Designing a nanobody against a ribonucleotide reductase activating protein

A protein surface that mixes aromatic rings, charged side chains and exposed loop backbone poses a chemical problem: a binder must cover the greasy parts without stranding polar groups away from water. Here that surface belongs to a bacterial anaerobic ribonucleoside-triphosphate reductase-activating protein, and the binder is a nanobody. All structures and binding effects below are computed, and experiments would be needed to confirm them.

Target sequence: MHYIGLSTCDTANGPGVRVSLFCSGCTLHCKGCFNPESWDFEAGKPFTDETLATLVKELEEPYVEGLSLLGGDPLEPRNESEVLRIVKTVREKFGSSKSIWLWTGRKHEKVADSPVLEYVDVLVDGPFIEHLKVKEKGVWYGSSNQRVIRLADVRKDAPCGE

Starting nanobody: EVQLVESGGGLVQPGGSLRLSCAASGFTSDFKVAAWFRQAPGKEREGVSGILLAIGYTYYADSVKGRFTISSDNAKNTVYLQMNSLRPEDTAVYYCARSYYSGPGAFGEGAMDYWGKGTLVTVSS

Computed backbone of the complex, before any changes:
């Protein structure tokens, strides 16, 4: 997996201060993109064990509320195995003390069986649709068709201690 | 209220350089994307360059790669477009834009929340 950037102090992509990983690669070909090659799966840098160690270390900071996964699409099949490793590692180390937010251009119904979602607290789903674009402050999506889904509310057997 | 103010446009000879600036004010939430668009007479507005402000990732239209450089000064809430090796076909009104959306398609015209009034760049011998 490749990533186009890692922010260790992101205030724009989820609540509070976040560590945000911008994954490379998207196959959705959203309308209005003037250079779709910028979402190439080989854009940016390779994600390595050293990258994961940095991500985990930055999450240890007490002012950091959690991890945001975005960029291209973290749930692309070519990204999914590494994204799964990331969310497992973060959940194992931090439990529920650090939240995990994920943006996807896919609808939740299309990715409901992804093992990644077992570890995600909030999913922002759906494709960007230009004529539905919103300007509303404090929302986490770009167009009104997209949803903010609290996955803990969807899991009916919420584990003890969560 | 949000205002975007472009400056630095003007008349320049072919092969010359200009630096455009776009200062943002009146916002209460950090923007995720800044971009430059241009519209030549009789043509549709087209994307020129964009930047993901959180990570500094930059993006260029093929027609300007290697000649134009986008950059940001987050402390001044200002985005720049350094335009080198200018050609007559670069003649256009240049617009800056900002967006709260950073997902796929984020650099598209329809993804932009706010627009400047534009600054004219004329490249003529």
């Amino acid at each position: 997996m490749h990533y186009i950037g890692l922010s260790t102090c992101d205030t724009a992509n989820g609540p509070g201060v976040r560590v945000s990983l911008f994954c490379s690669g998207c196959t959705l070909h959203c309308k209005g993109c003037f250079n779709p090659e910028s979402w190439d799966f080989e854009a940016g840098k390779p994600f390595t064990d050293e990258t994961l160690a940095t991500l985990v270390k930055e999450l240890e900071e007490p002012y950091v509320e959690g991890l945001s996964l975005l960029g291209g699409d973290p749930l692309e099949p070519r990204n999914e195995s590494e994204v799964l490793r990331i969310v497992k590692t973060v959940r194992e180390k931090f439990g529920s003390s650090k939240s995990i937010w994920l943006w996807t251009g896919r609808k939740h119904e299309k990715v409901a069986d992804s093992p990644v979602l077992e570890y995600v607290d909030v999913l922002v789903d759906g494709p960007f649709i230009e004529h539905l674009k919103v300007k509303e402050k404090g929302v986490w999506y770009g167009s009104s068709n997209q949803r903010v889904i609290r996955l803990a509310d969807v899991r009916k057997d919420a584990p003890c201690g969560e | 209220e949000v205002q975007l103010v472009e400056s630095g446009g003007g008349l320049v000879q072919p092969g010359g350089s200009l630096r455009l600036s776009c200062a943002a004010s009146g916002f209460t939430s950090d923007f995720k994307v800044a971009a430059w668009f241009r519209q030549a007479p009789g043509k549709e507005r087209e994307g020129v360059s964009g930047i993901l402000l959180a990570i500094g990732y930059t993006y260029y239209a093929d027609s300007v790669k290697g000649r134009f450089t986008i950059s940001s000064d987050n402390a001044k809430n200002t985005v720049y477009l350094q335009m080198n090796s200018l050609r007559p076909e670069d003649t256009a009104v240049y617009y800056c834009a900002r967006s709260y959306y950073s997902g796929p398609g984020a650099f598209g015209e329809g993804a932009m929340d706010y627009w400047g009034k534009g600054t004219l760049v004329t490249v003529s011998s």

Residues are numbered sequentially along each chain, without an antibody numbering scheme. Each trial mutates the baseline, the best nanobody so far, and is compared with it.

Trial 1 makes the mutation Y57->E in CDR2, which is predicted to destabilize the complex. The tyrosine rests against target I4, whereas the glutamate cannot be placed reliably. A charge is plausibly a poor substitute for a ring beside that hydrocarbon side chain.

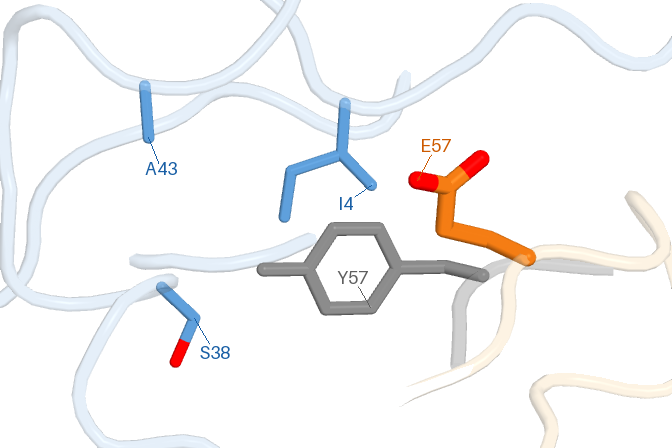
Y57->E, with the old side chain in gray, the new one in orange, and target I4, S38 and A43 in blue. In every panel, a dashed line is a polar contact in that particular model; only those that persist from model to model count as bonds in the text.

In trial 2, F107->H in CDR3 is predicted to stabilize the complex. Histidine keeps the phenylalanine's contact with target F34 and also reaches C33. A smaller, more polar ring may suit this target loop better. H107 joins the baseline.

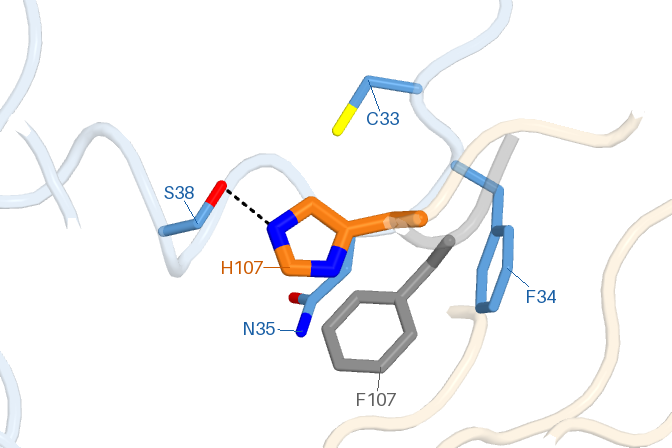
F107->H beside target C33, F34, N35 and S38.

Trial 3 combines Y101->W and D113->W in CDR3, and the pair is predicted to stabilize the complex greatly. Binder W101 retains target F128, Y141 and G142 while adding W103 and Q146. Position 113 trades a salt bridge with target K133 for packing against F128, K133 and G142, plus a hydrogen bond to the V134 backbone.

Broad indole rings probably bury this aromatic patch more fully, although binder S102 loses its hydrogen bond to target N13. The trial cannot divide the credit, and both mutations are carried forward.

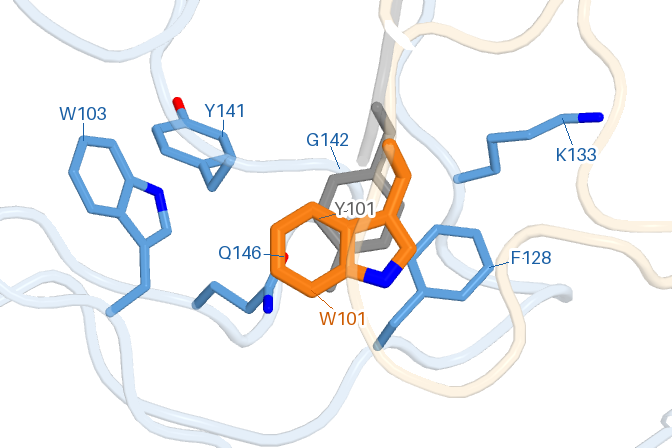
Y101->W among target W103, F128, Y141, G142 and Q146.

Trial 4, G105->F in CDR3, is predicted to destabilize the complex. The glycine only grazes the target, while phenylalanine lies against target L28, P127 and F128. However, binder H107 loses target C33 and F34, suggesting that the added bulk displaces a useful part of the loop.

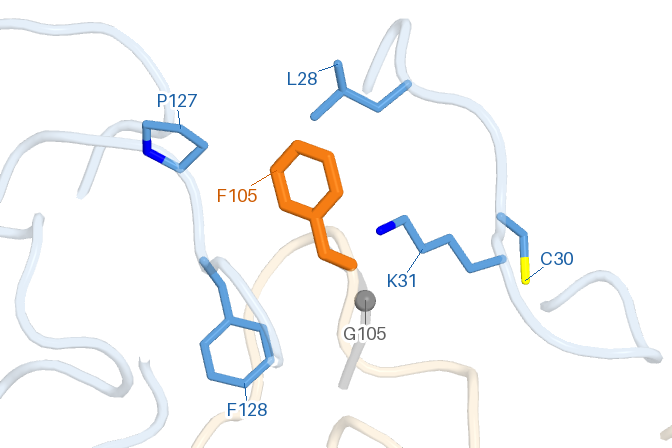
G105->F near target L28, C30, P127 and F128.

For P104->F in CDR3, trial 5 predicts a less stable complex. Proline contacts target C26, W39 and G72; phenylalanine gives up W39 and picks up target T104 and G105. Those additions may not repay the loss of proline's compact fit and backbone restraint.

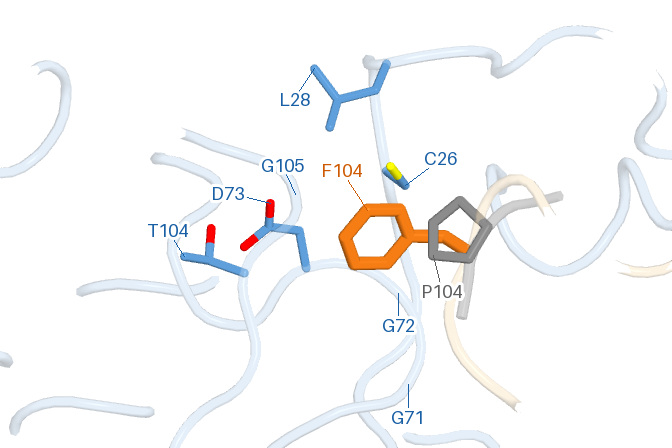
P104->F with target C26, G72, T104 and G105.

Trial 6 introduces M112->L in CDR3 and is predicted to destabilize the complex severely. The backbone hydrogen bond to target K133 survives, and leucine meets target F34, as do binder V33, A35 and F37. Meanwhile, contacts with target N13, F22 and L6 are lost at binder K32, A54 and I55. A seemingly conservative swap may thus shift how the whole nanobody sits.

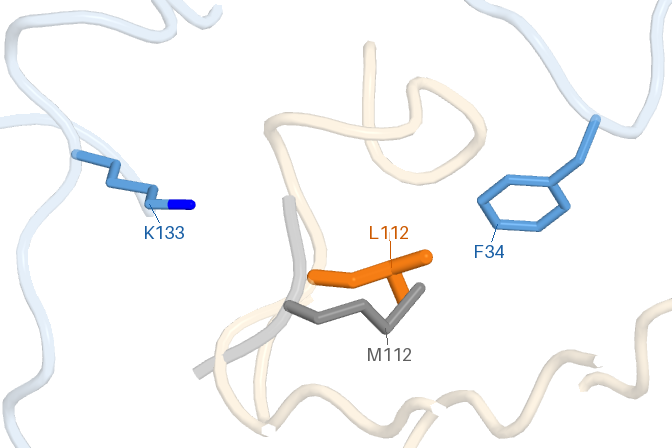
M112->L with target F34 and K133.

Together, the CDR3 mutations P104->R and G110->I of trial 7 are predicted to destabilize the complex greatly. In the baseline, proline nestles against target C26, W39 and G72, and the glycine backbone hydrogen-bonds to target K133. Neither replacement has a dependable modelled position, so contacts cannot explain the result.

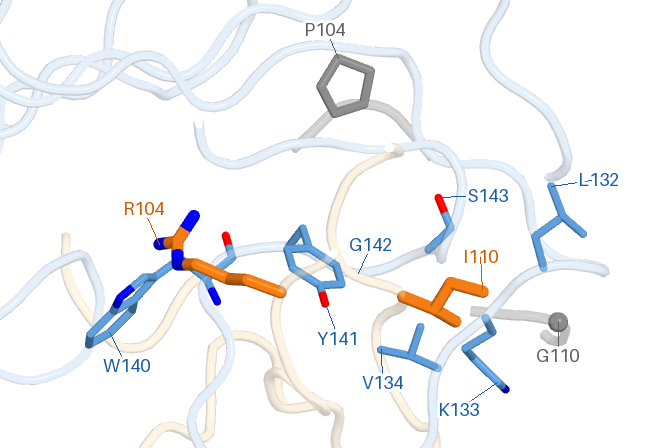
P104->R and G110->I laid onto the earlier design's pose, with target K133, V134, Y141 and G142.

Trial 8 pairs I55->L in CDR2 with Y100->L in CDR3, and destabilization is predicted. Binder L55 touches the same target residues as isoleucine, I4 through S7 and F22, while position 100 loses a glancing contact with target K137. Binder Y57 also leaves target S38, but hydrogen bonds appear elsewhere, leaving the cause unclear.

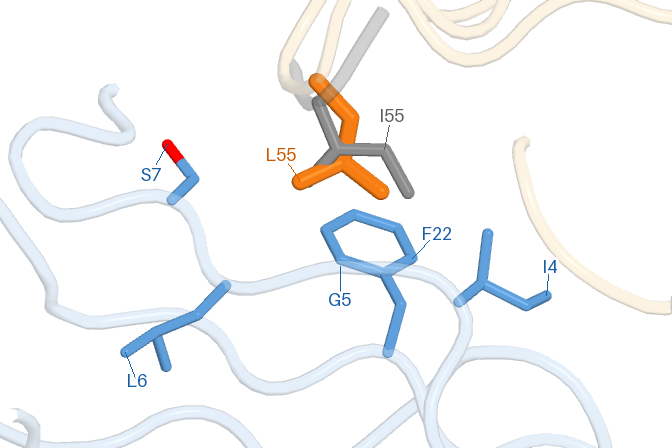
I55->L against target I4, G5, L6, S7 and F22.

In trial 9, W101->V and W113->D in CDR3 are predicted to destabilize the complex. Valine holds target F128 and G142 but no longer reaches W103, Y141 or Q146. Aspartate swaps the other indole's contacts for a salt bridge to target K133. Reduced coverage of the aromatic patch is a likely cause, though binder H107 also loses contacts.

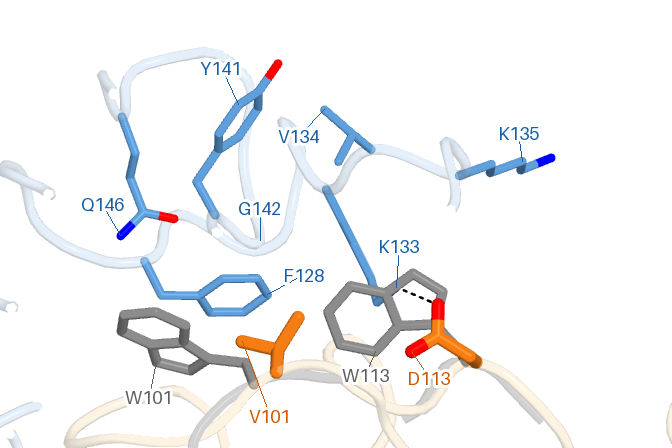
W101->V and W113->D near target F128, K133, Y141, G142 and Q146.

Trial 10 makes A54->V in CDR2, with a more stable complex predicted. Valine stays on target F22 and extends to D10, perhaps filling space that alanine leaves open. Elsewhere, the binder Y60 backbone gains a hydrogen bond to target N35, while binder I55 releases target L6 and S7. V54 enters the baseline.

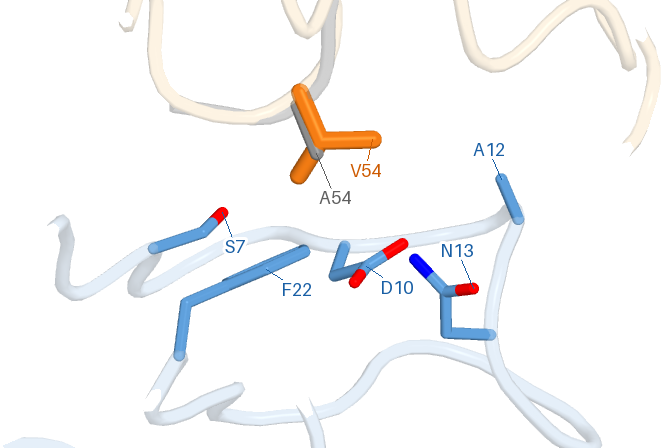
A54->V beside target S7, D10, A12, N13 and F22.

Made alone in trial 11, W113->D is predicted to destabilize the complex. Aspartate forms a salt bridge with target K133 and a backbone hydrogen bond to K135, but loses the packing on F128 and G142 and the bond to V134. This isolates a contribution from binder W113: burying its ring appears more valuable than an ion pair that must compete with water.

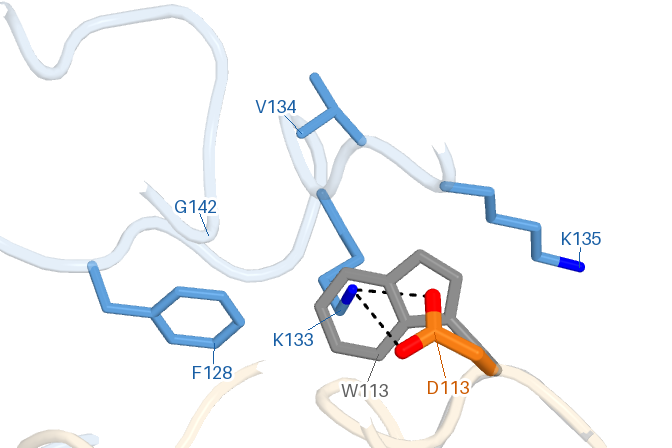
W113->D with target F128, K133, V134, K135 and G142.

Trial 12 combines I55->P in CDR2 with Y100->H in CDR3, giving a large predicted destabilization. Proline keeps target G5 and F22 but loses I4, and histidine only brushes target K137, where tyrosine makes firm contact. Proline may also distort CDR2, but either mutation could be responsible.

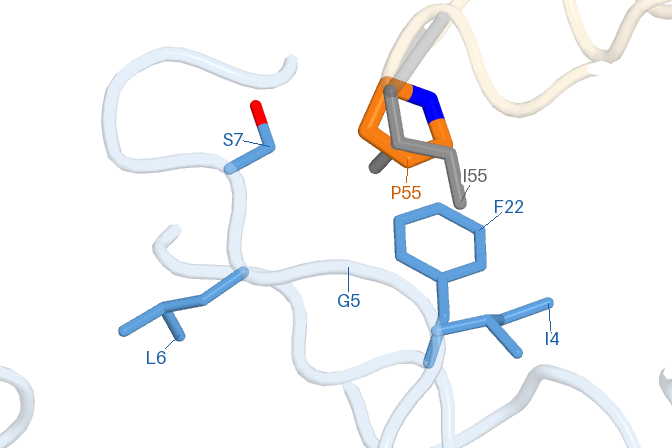
I55->P near target I4, G5 and F22.

With Y57->W in CDR2, trial 13 leaves predicted stability essentially unchanged. Tyrosine lies against target I4 and S38; tryptophan keeps I4, hydrogen-bonds to S38 and reaches A43 and G44. The position seems to accept either aromatic ring, with no clear benefit from the extra contacts. The baseline keeps Y57.

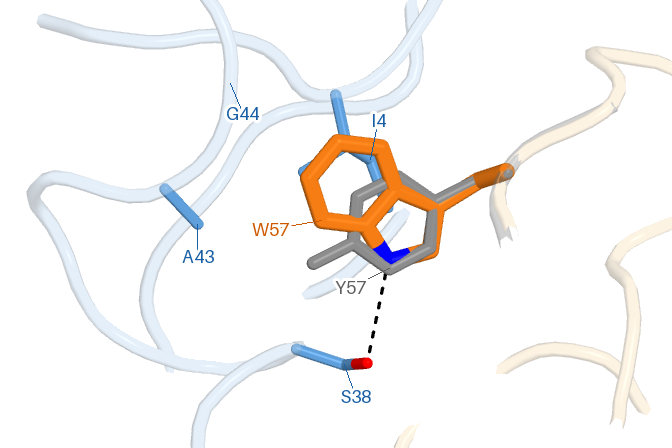
Y57->W beside target I4, S38, A43 and G44.

The mutations of trial 14, W101->Y and P104->H in CDR3, are predicted to destabilize the complex strongly. Tyrosine hydrogen-bonds to target Q146 but misses target W103. Histidine touches target G72 and G105, abandoning C26 and W39. Each position loses a tryptophan partner, which may matter, though their effects cannot be separated.

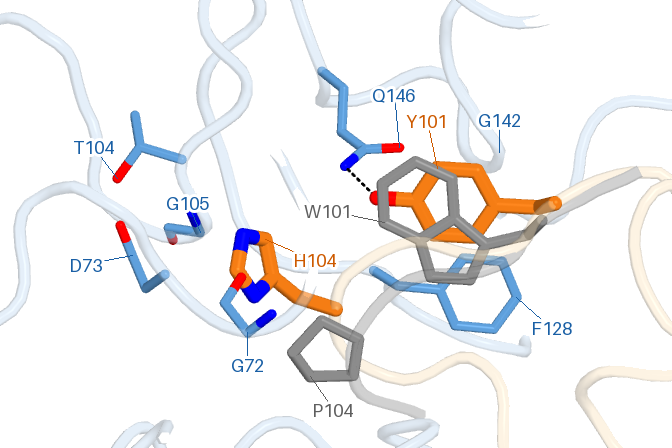
W101->Y and P104->H with target G72, G105, F128, G142 and Q146.

Trial 15 places G103->I in CDR3, and the complex is predicted to be far less stable. Glycine skims target W39 and G71. Isoleucine contacts target W103, but binder W101 loses that same residue and Q146, and binder P104 loses target C26. The new side chain apparently crowds out its neighbors.

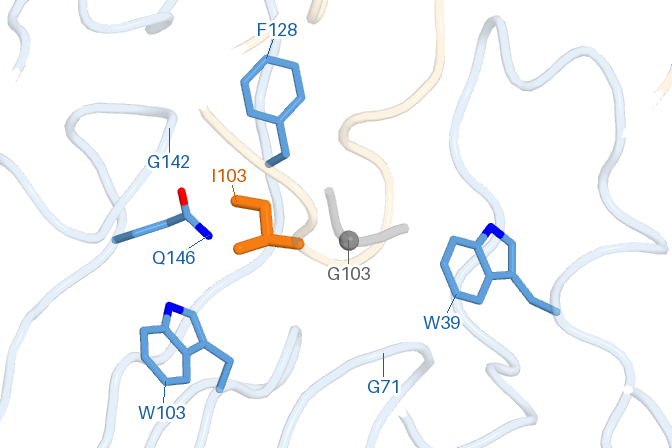
G103->I among target W39, G71, W103 and Q146.

In trial 16, Y57->P in CDR2 is predicted to destabilize the complex sharply. Proline retains target I4 but not S38, and nearby binder Y59 and Y60 lose contacts with target F34 and N35, respectively. Removing the aromatic ring while constraining the backbone probably unsettles this whole segment.

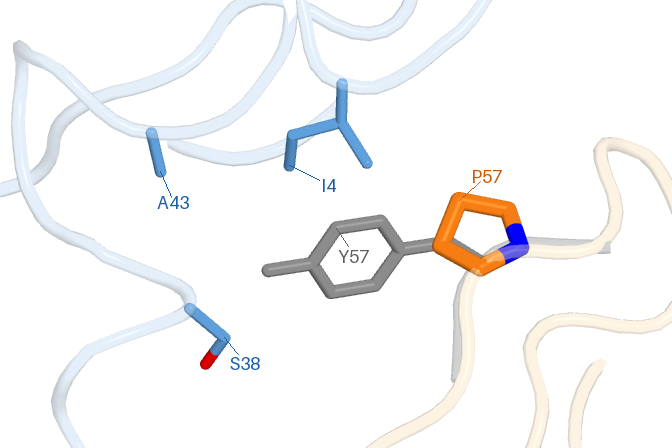
Y57->P near target I4, S38 and A43.

For G110->P in CDR3, trial 17 predicts a large destabilization. Glycine's backbone hydrogen-bonds to target K133, and the proline's placement is uncertain. Proline lacks an amide hydrogen and cannot adopt many of glycine's conformations, either of which might explain the loss.

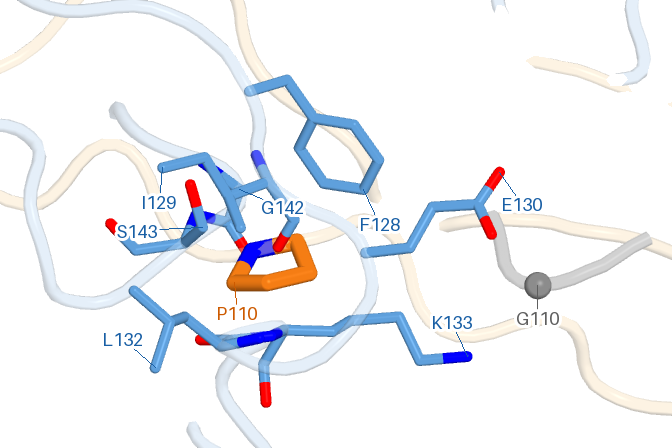
G110->P laid onto the earlier design's pose, with target F128, E130, K133 and G142.

The best design overall is the baseline from trial 10, carrying A54->V, Y101->W, F107->H and D113->W. It is predicted to form a far more stable complex than the starting nanobody, and its interface is modelled with confidence.

Final nanobody: EVQLVESGGGLVQPGGSLRLSCAASGFTSDFKVAAWFRQAPGKEREGVSGILLVIGYTYYADSVKGRFTISSDNAKNTVYLQMNSLRPEDTAVYYCARSYWSGPGAHGEGAMWYWGKGTLVTVSS

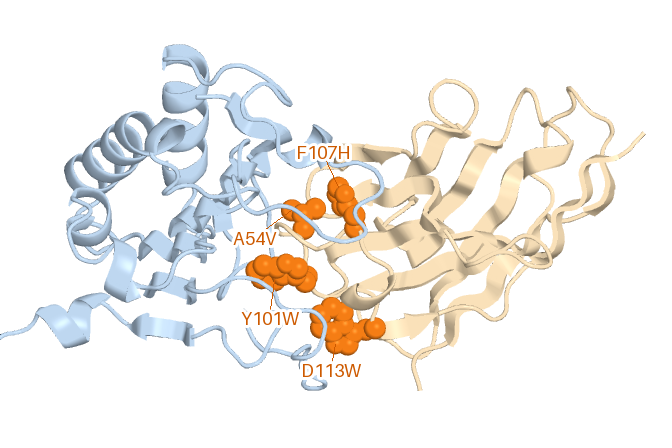
The final complex, with the target in pale blue, the binder in pale orange and the mutated side chains as orange spheres.

Against this target, the predictions favor large aromatic side chains at binder positions 101 and 113, covering the patch around target F128 and G142. The evidence is most direct for W113, since position 101 never changes alone. They also favor histidine at 107 against target C33 and F34, and proline at 104 against target C26 and W39. In CDR2, they favor valine at 54 and isoleucine at 55 on target F22, with tyrosine or tryptophan at 57 beside target I4.

The predictions argue for keeping the binder's glycines at 103, 105 and 110 and its methionine at 112. The changes to avoid are added bulk at 103 to 105, proline at 57 or 110, and acidic replacements for the rings at 57 and 113.